# Designing a minibinder against a Petrotogaceae phosphoesterase

The target was a phosphoesterase from Petrotogaceae.

Target sequence: MKILLLSDLHIPTRCSIEELRAINFDIYDQIFLTGDITSIEVLDFLNNQKPIIQAVHGNMDDFYIKNLLSEKIMLELYGKTYGLIHGHQTGHAIAEKLIKFFNTNLDVLVFGHSHYQEKFLINNTIFVNPGAFCDGYYGEINLDENNFEINLLHI

Starting binder: MLYLVSIQREADGLARVRRAPRVRSLSEAVDEILDDAARGDRDARYLVNLRRLDGAGGRSLLFQFPDPDDLDSLVVTAFPSRVPFTADEFRALD

Co-folded model of the target and the binder:
């Protein structure tokens, strides 16, 4: 299974929807979109791509996006528990505080907000921020029965 | 037409993703949500992602119960068009 990690798109205010066309969506099974999208037309575009979308809203998202999308998502894939959250809930995306919003242990927490592309481990939870897509940063997760890999990428 | 369904059931700002069985129609998607809501505890919102298995596009559907104690109160909003339907109106689109 291959998961695309996107955050902080800020389309159209900071970059064009044409920048998303640089991604080959056909190789992915799911998209994790961790907020600040900021246009419903972006969700429409992504809904026409192959992958299933798991998206949360961010602090810059408008009323329609905040009404449609959840603040937080939790899911399991191949025995790993994922939490998706934008990160503005703690002001500066403070990792140790963000995990408390889920009231459970997570194997992976995917966030955004800070625009910093990063990956780190705290107390058996992997925290990953794919970075701001409006700056060309994104990520991916490759997993199967025997493999689990998080890659941080740039266009 | 075969659909791959992802169901997000939301409570208190947290959505939990369920694997749903394949559905063949919009009516079957409504039946899945009504069956889940009949087992659920209340004020659930459902964001449902439908995809064609041939890759020819998809849509997101927001299922809401304005009256959480009345399953017949179900309203379905289809995206991208943002058109609200009753359950009966939505089934009729099949």
């Amino acid at each position: 299974m291959k998961i695309l990690l996107l955050s902080d798109l800020h389309i159209p205010t900071r970059c064009s929807i044409e920048e998303l066309r640089a991604i080959n969506f056909d190789i992915y099974d799911q998209i994790f979109l961790t907020g600040d999208i900021t246009s419903i037309e972006v969700l429409d575009f992504l809904n026409n791509q192959k992958p299933i979308i798991q998206a949360v809203h961010g602090n810059m998202d408008d009323f329609y996006i905040k009404n449609l999308l959840s603040e937080k998502i939790m899911l399991e894939l191949y025995g790993k528990t994922y939490g998706l959250i934008h990160g503005h809930q703690t002001g500066h995306a403070i990792a140790e505080k963000l995990i408390k919003f889920f009231n459970t242990n997570l194997d992976v927490l995917v966030f955004g907000h800070s625009h910093y592309q990063e990956k780190f481990l705290i107390n058996n939870t992997i925290f990953v921020n794919p970075g701001a897509f409006c700056d060309g940063y994104y990520g991916e997760i490759n997993l199967d029965e025997n493999n689990f890999e998080i890659n941080l990428l740039h266009i | 037409m075969l659909y791959l369904v992802s169901i997000q059931r939301e409570a208190d700002g947290l959505a939990r993703v369920r694997r749903a069985p394949r559905v063949r129609s919009l009516s079957e998607a409504v039946d899945e949500i009504l069956d889940d809501a009949a087992r659920g505890d209340r004020d659930a919102r459902y964001l449902v992602n439908l995809r064609r298995l041939d890759g020819a596009g998809g849509r997101s559907l927001l299922f809401q119960f304005p009256d959480p104690d009345d399953l017949d109160s179900l309203v379905v909003t289809a995206f991208p068009s943002r058109v609200p339907f009753t359950a009966d109106e939505f089934r009729a689109l099949d």

All structures and binding effects described here were predicted by computation rather than measured.

## Design 1: R82H

Binder Arg82 rested against target Tyr64. With R82H, the binder was predicted to hold the target about as firmly. Histidine kept that contact, reached target Ile40 and hydrogen-bonded to Asp44 and Tyr64, yet these additions brought no clear benefit. The starting design was retained.

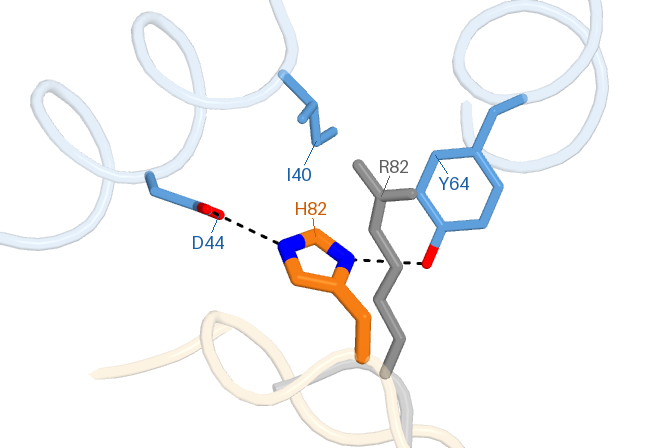
R82H beside target Ile40, Asp44 and Tyr64, with the old side chain gray, the new one orange and target residues blue. In every panel, a dashed line is a polar contact in that particular model; the text counts only contacts that most of the models share.

## Design 2: F79V

In a binder loop, Phe79 lay against target Leu68. The swap F79V improved predicted binding and was carried forward. Valine touched both Leu68 and Ile40, suggesting that a compact, branched side chain fitted this hydrophobic target patch better than a ring.

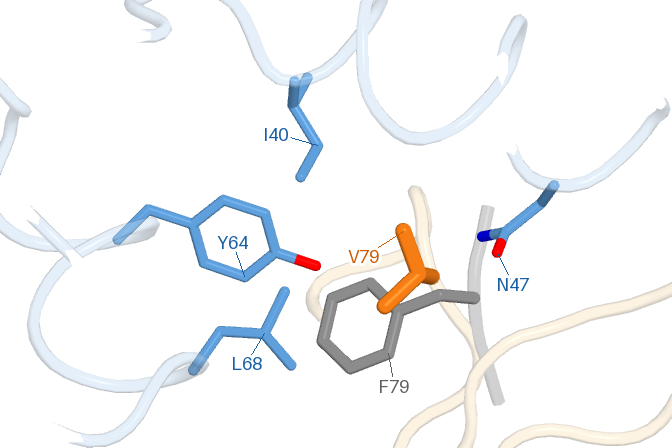
F79V with target Ile40, Asn47, Tyr64 and Leu68.

## Design 3: E10V+A15M+V17M

Binder Glu10 hydrogen-bonded to target Ser70, while Ala15 and Val17 paired backbones with a target strand, touching its Ile73 and Leu75, respectively. The binder bearing E10V+A15M+V17M was predicted to stick far worse than the best design so far and was dropped. It could not be placed reliably on the target. The methionines may have crowded the paired strands, but the swaps were not separated.

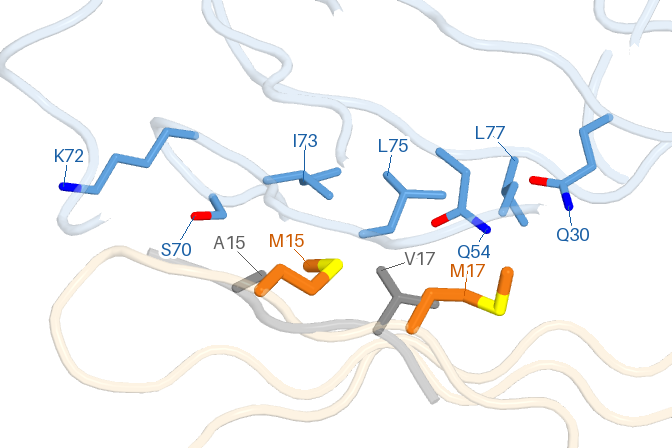
A15M and V17M near target Gln54, Lys72, Ile73 and Leu75.

## Design 4: N49L

Binder Asn49, on a strand, touched target Ile52 and hydrogen-bonded to the backbone of Ile53. For N49L, computed binding was far lower, so asparagine stayed. Leucine still touched Ile52 but, lacking an amide, probably left the target backbone without a polar partner.

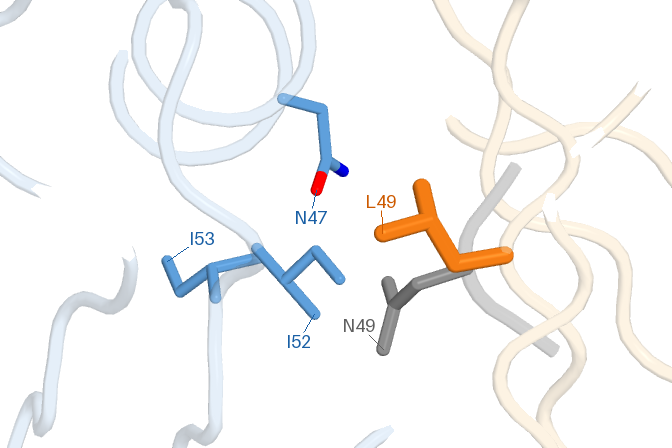
N49L with target Asn47, Ile52 and Ile53.

## Design 5: A15L

Binder Ala15 sat against target Ile73 and formed backbone hydrogen bonds with Lys72 and Met74. The prediction for A15L was greatly reduced binding, and the swap was discarded. No dependable bound arrangement emerged. Together with the earlier methionine variant, this suggested that the paired strands left little room here.

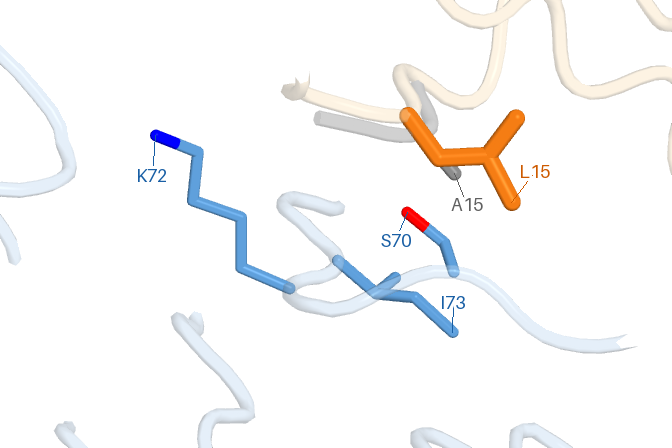
A15L with target Ser70, Lys72 and Ile73.

## Design 6: R45L

From a binder strand, Arg45 hydrogen-bonded to the backbone of target Asn67 and Leu68. Between R45L and the best design so far, the predicted advantage lay heavily with the latter, which was kept. The variant's position on the target was uncertain, plausibly because leucine's side chain could not donate those bonds.

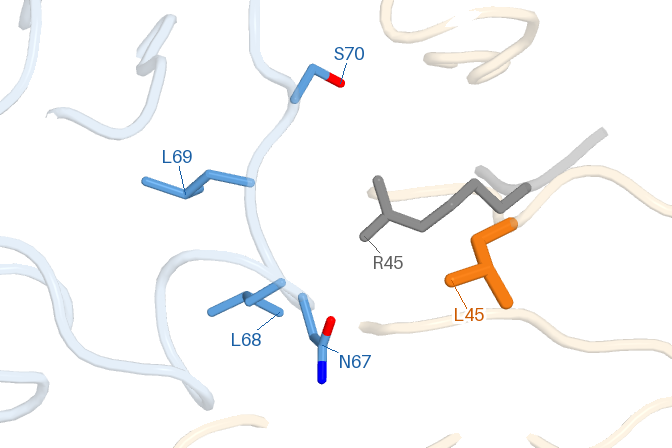
R45L with target Asn67, Leu68, Leu69 and Ser70.

## Design 7: R82Y

Binder Arg82 still leaned on target Tyr64. With R82Y, the modelled binder held the target less firmly, so arginine remained. Tyrosine only grazed target Tyr64 and Leu68, and binder Leu62 lost contact with Leu68. This ring perhaps fitted less readily than histidine's smaller one.

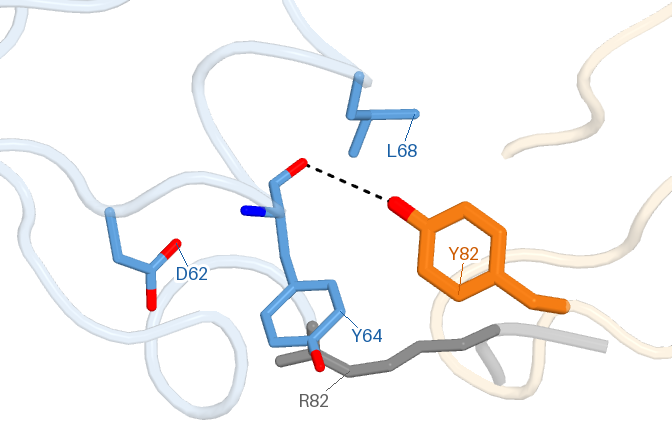
R82Y with target Asp62, Tyr64 and Leu68.

## Design 8: L14E

On the binder's pairing strand, Leu14 nestled against target Lys72, Ile73 and Phe102. The swap L14E sharply worsened predicted binding and was rejected. No convincing complex was obtained. Burying a carboxylate against this largely nonpolar surface was probably costly, despite the nearby lysine.

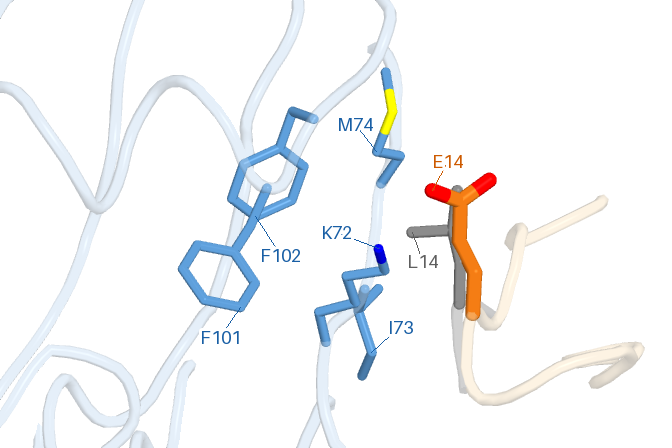
L14E with target Lys72, Ile73, Met74 and Phe102.

## Design 9: R19H

Arg19, in a binder loop, had no consistent target contact. The binder bearing R19H was predicted to stick better than the best design so far and replaced it. Histidine merely brushed target Gln30 and Leu77, too lightly to explain the gain.

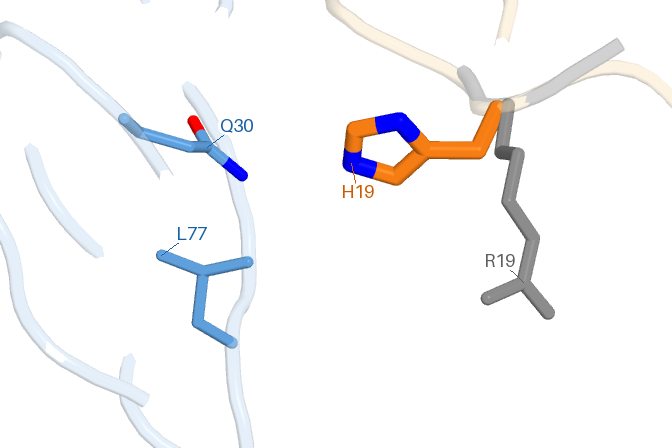
R19H with target Gln30 and Leu77.

## Design 10: R82S

This swap shortened binder Arg82, the partner of target Tyr64. For R82S, predicted binding was lower, and arginine was kept. Serine made no lasting contact, probably because it could not reach the ring, and binder Leu62 again parted from target Leu68.

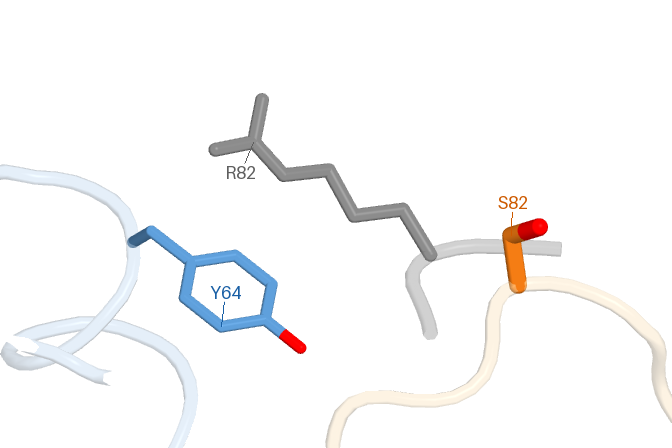
R82S with target Tyr64.

## Design 11: N49Q

Binder Asn49 was hydrogen-bonded to the backbone of target Ile53. The prediction for N49Q was enhanced binding, and the swap was adopted. Glutamine preserved the bond and also pressed against Ile53. Its extra methylene apparently added packing without sacrificing the amide that leucine had lacked.

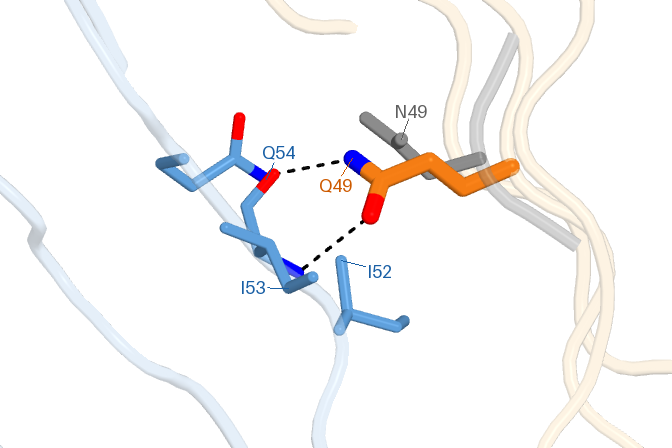
N49Q with target Ile52, Ile53 and Gln54.

## Design 12: L61Y

Leu61, on a binder strand, made no persistent target contact. Between L61Y and the best design so far, the prediction strongly favored keeping the latter. Tyrosine also stayed off the target, while contacts with target Ile40, Ile52 and Leu68 were lost elsewhere. The ring may have disturbed the binder's own packing.

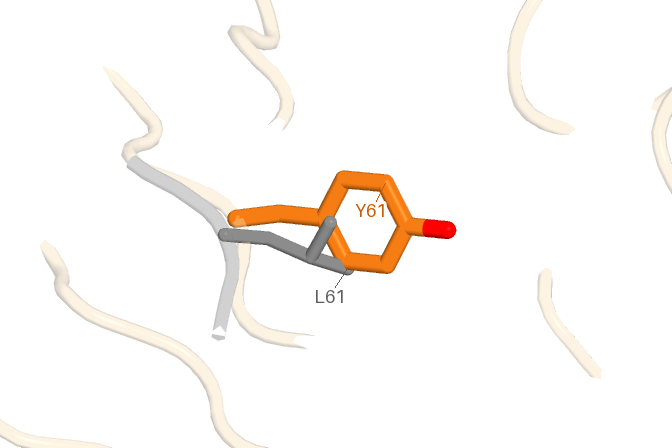
L61Y, with no target residue near enough to draw.

## Design 13: A20P+R24M+L26H

Binder Ala20, Arg24 and Leu26 lay in a loop, a strand and a helix, respectively, none in regular contact with the target. With A20P+R24M+L26H, the binder was predicted to hold the target more firmly, and all three were carried forward. The new residues did not engage the target either. Elsewhere, binder Leu14 reached target Met74 and the Val79 backbone bonded to target Asn47, while some other contacts disappeared. The benefit was presumably indirect and could not be assigned to one swap.

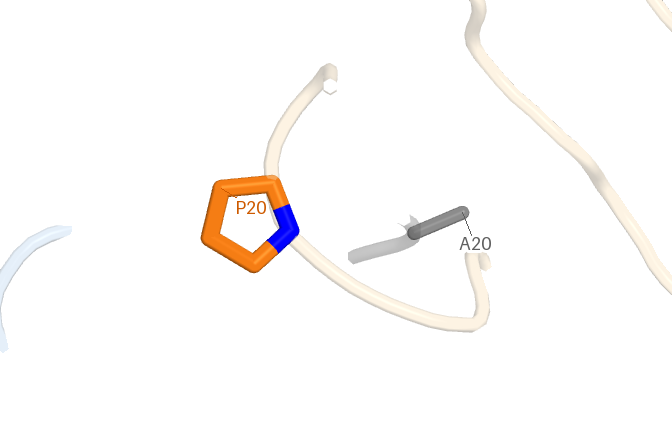
A20P, with the old binder overlaid on the new pose and no target residue in range.

## Design 14: G13T+L14K+R82W

Binder Gly13 skimmed target Glu71 and Lys72, Leu14 covered target Lys72 through Met74, and Arg82 met target Tyr64. Together, G13T+L14K+R82W greatly worsened computed binding and were dropped. Threonine and tryptophan found no stable partners, and lysine only brushed target Lys72. Charge at position 14 was again a plausible cause, although the other swaps may have contributed.

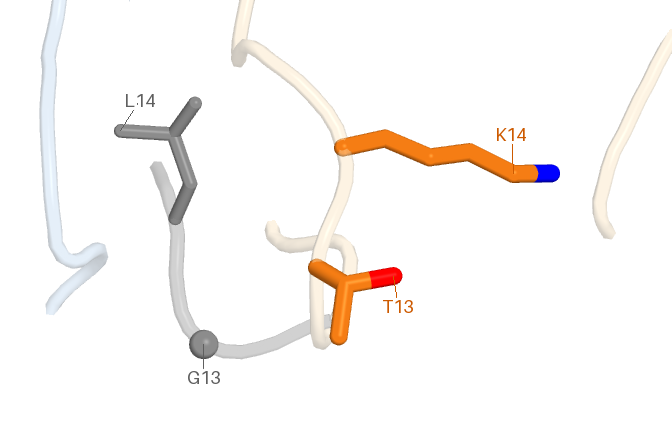
G13T and L14K, with the old binder overlaid on the new pose and no target residue in range.

## Design 15: S60T+V79R+R82K

Binder Ser60 and the Val79 backbone hydrogen-bonded to target Asn47, while Val79 touched target Leu68 and Arg82 touched Tyr64. The binder bearing S60T+V79R+R82K was expected to stick about as well as the best design so far, which was retained. Threonine kept its bond, and Arg79 met target Ile40 and formed a salt bridge with Asp44. Binder Lys82 and Pro80 lost contact, so gains and losses may have cancelled.

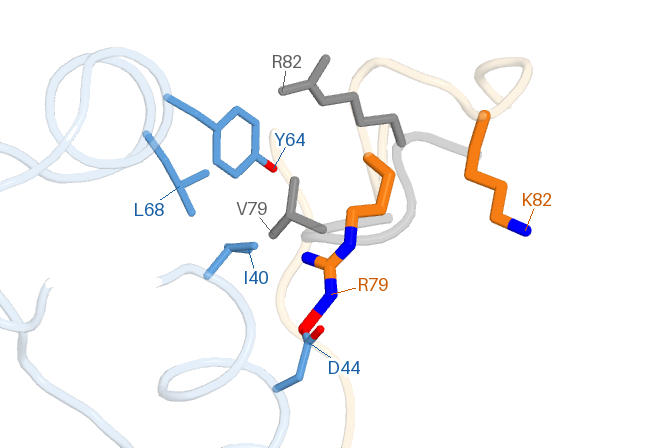
V79R and R82K with target Ile40, Asp44, Tyr64 and Leu68.

## Design 16: A56V

Binder Ala56, in a loop, lightly touched target Asn48. For A56V, modelled binding was lower, so alanine stayed. Valine made no sustained contact, and the bond from binder Val79 to target Asn47 vanished. The branched side chain may have shifted the loop.

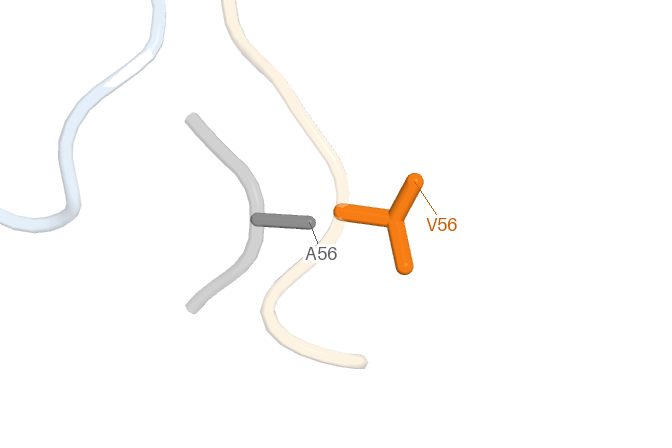
A56V, with no target residue near enough to draw.

## Design 17: R16E+P21N+Q49F

Binder Arg16 grazed target Met74, Pro21 rested on target Ile52, and Gln49 bonded to the target backbone at Ile53. The prediction for R16E+P21N+Q49F was much weaker binding, and none was kept. Glu16 settled against Met74, Asn21 made only glancing contacts, and Phe49 touched Ile53 without the hydrogen bond. That loss echoed N49L, though its share of the effect was not isolated.

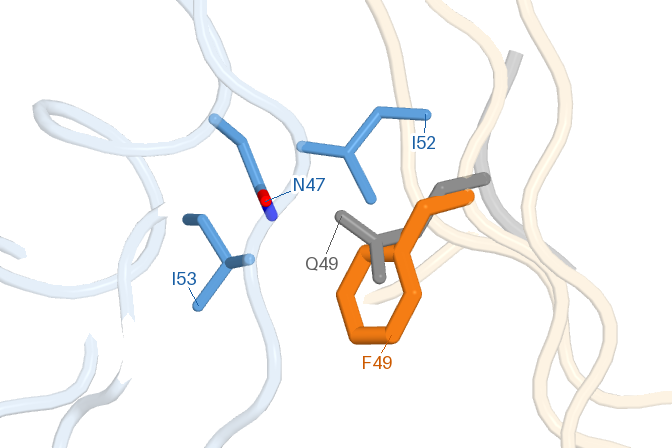
Q49F with target Asn47, Ile52 and Ile53.

## Design 18: E10N

Binder Glu10, on a strand, touched and hydrogen-bonded to target Ser70. Between E10N and the best design so far, predicted binding was roughly tied, so glutamate remained. Asparagine only skimmed target Leu68 and Ser70, but the backbones of binder Gly13 and Ala15 gained bonds to Ser70, perhaps compensating.

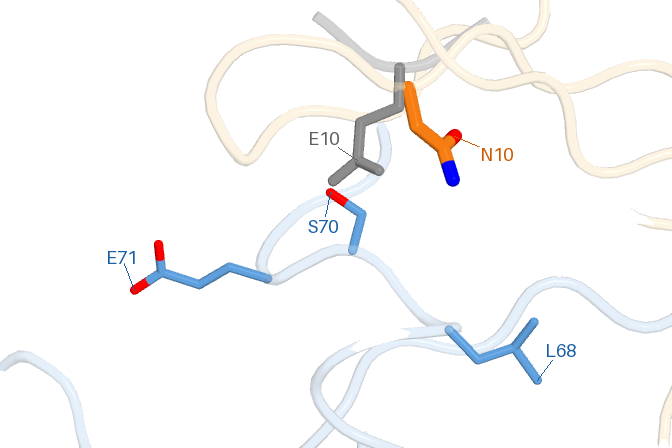
E10N with target Leu68, Ser70 and Glu71.

## What the predictions favored

Design 13 was the best overall. It carried R19H+A20P+R24M+L26H+N49Q+V79 in place of the original Phe79, and was predicted to bind far better than the start, with a confidently modelled interface.

Final binder: MLYLVSIQREADGLARVRHPPRVMSHSEAVDEILDDAARGDRDARYLVQLRRLDGAGGRSLLFQFPDPDDLDSLVVTAVPSRVPFTADEFRALD

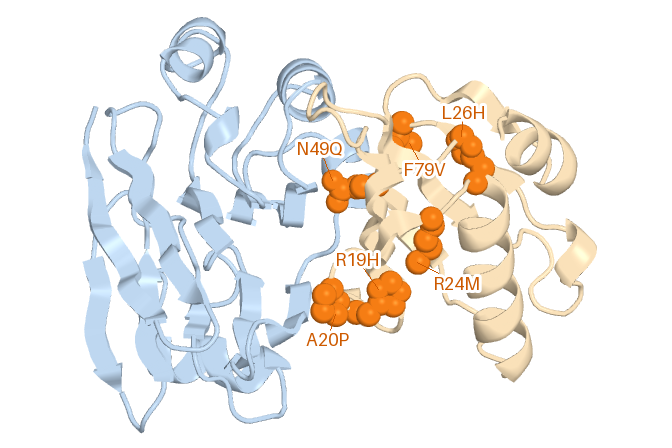
The final complex, with the target pale blue, the binder pale orange and side chains that differ from the start as orange spheres.

The predictions favored a binder strand paired with target Lys72 through Met74, carrying hydrophobic Leu14 and Val17 around a small Ala15. They also favored side chains able to hydrogen-bond to the target backbone: arginine at binder position 45 and an amide, preferably glutamine, at 49. Against the target's helices, valine suited binder position 79 better than phenylalanine, and arginine or histidine suited 82 better than tyrosine or serine. Position 10 tolerated asparagine.

The changes to avoid in the binder were charge at 14, bulk at 15, and nonpolar side chains at 45 or 49. Even with little or no direct target contact, Ala56 and Leu61 were preferred to the larger valine and tyrosine.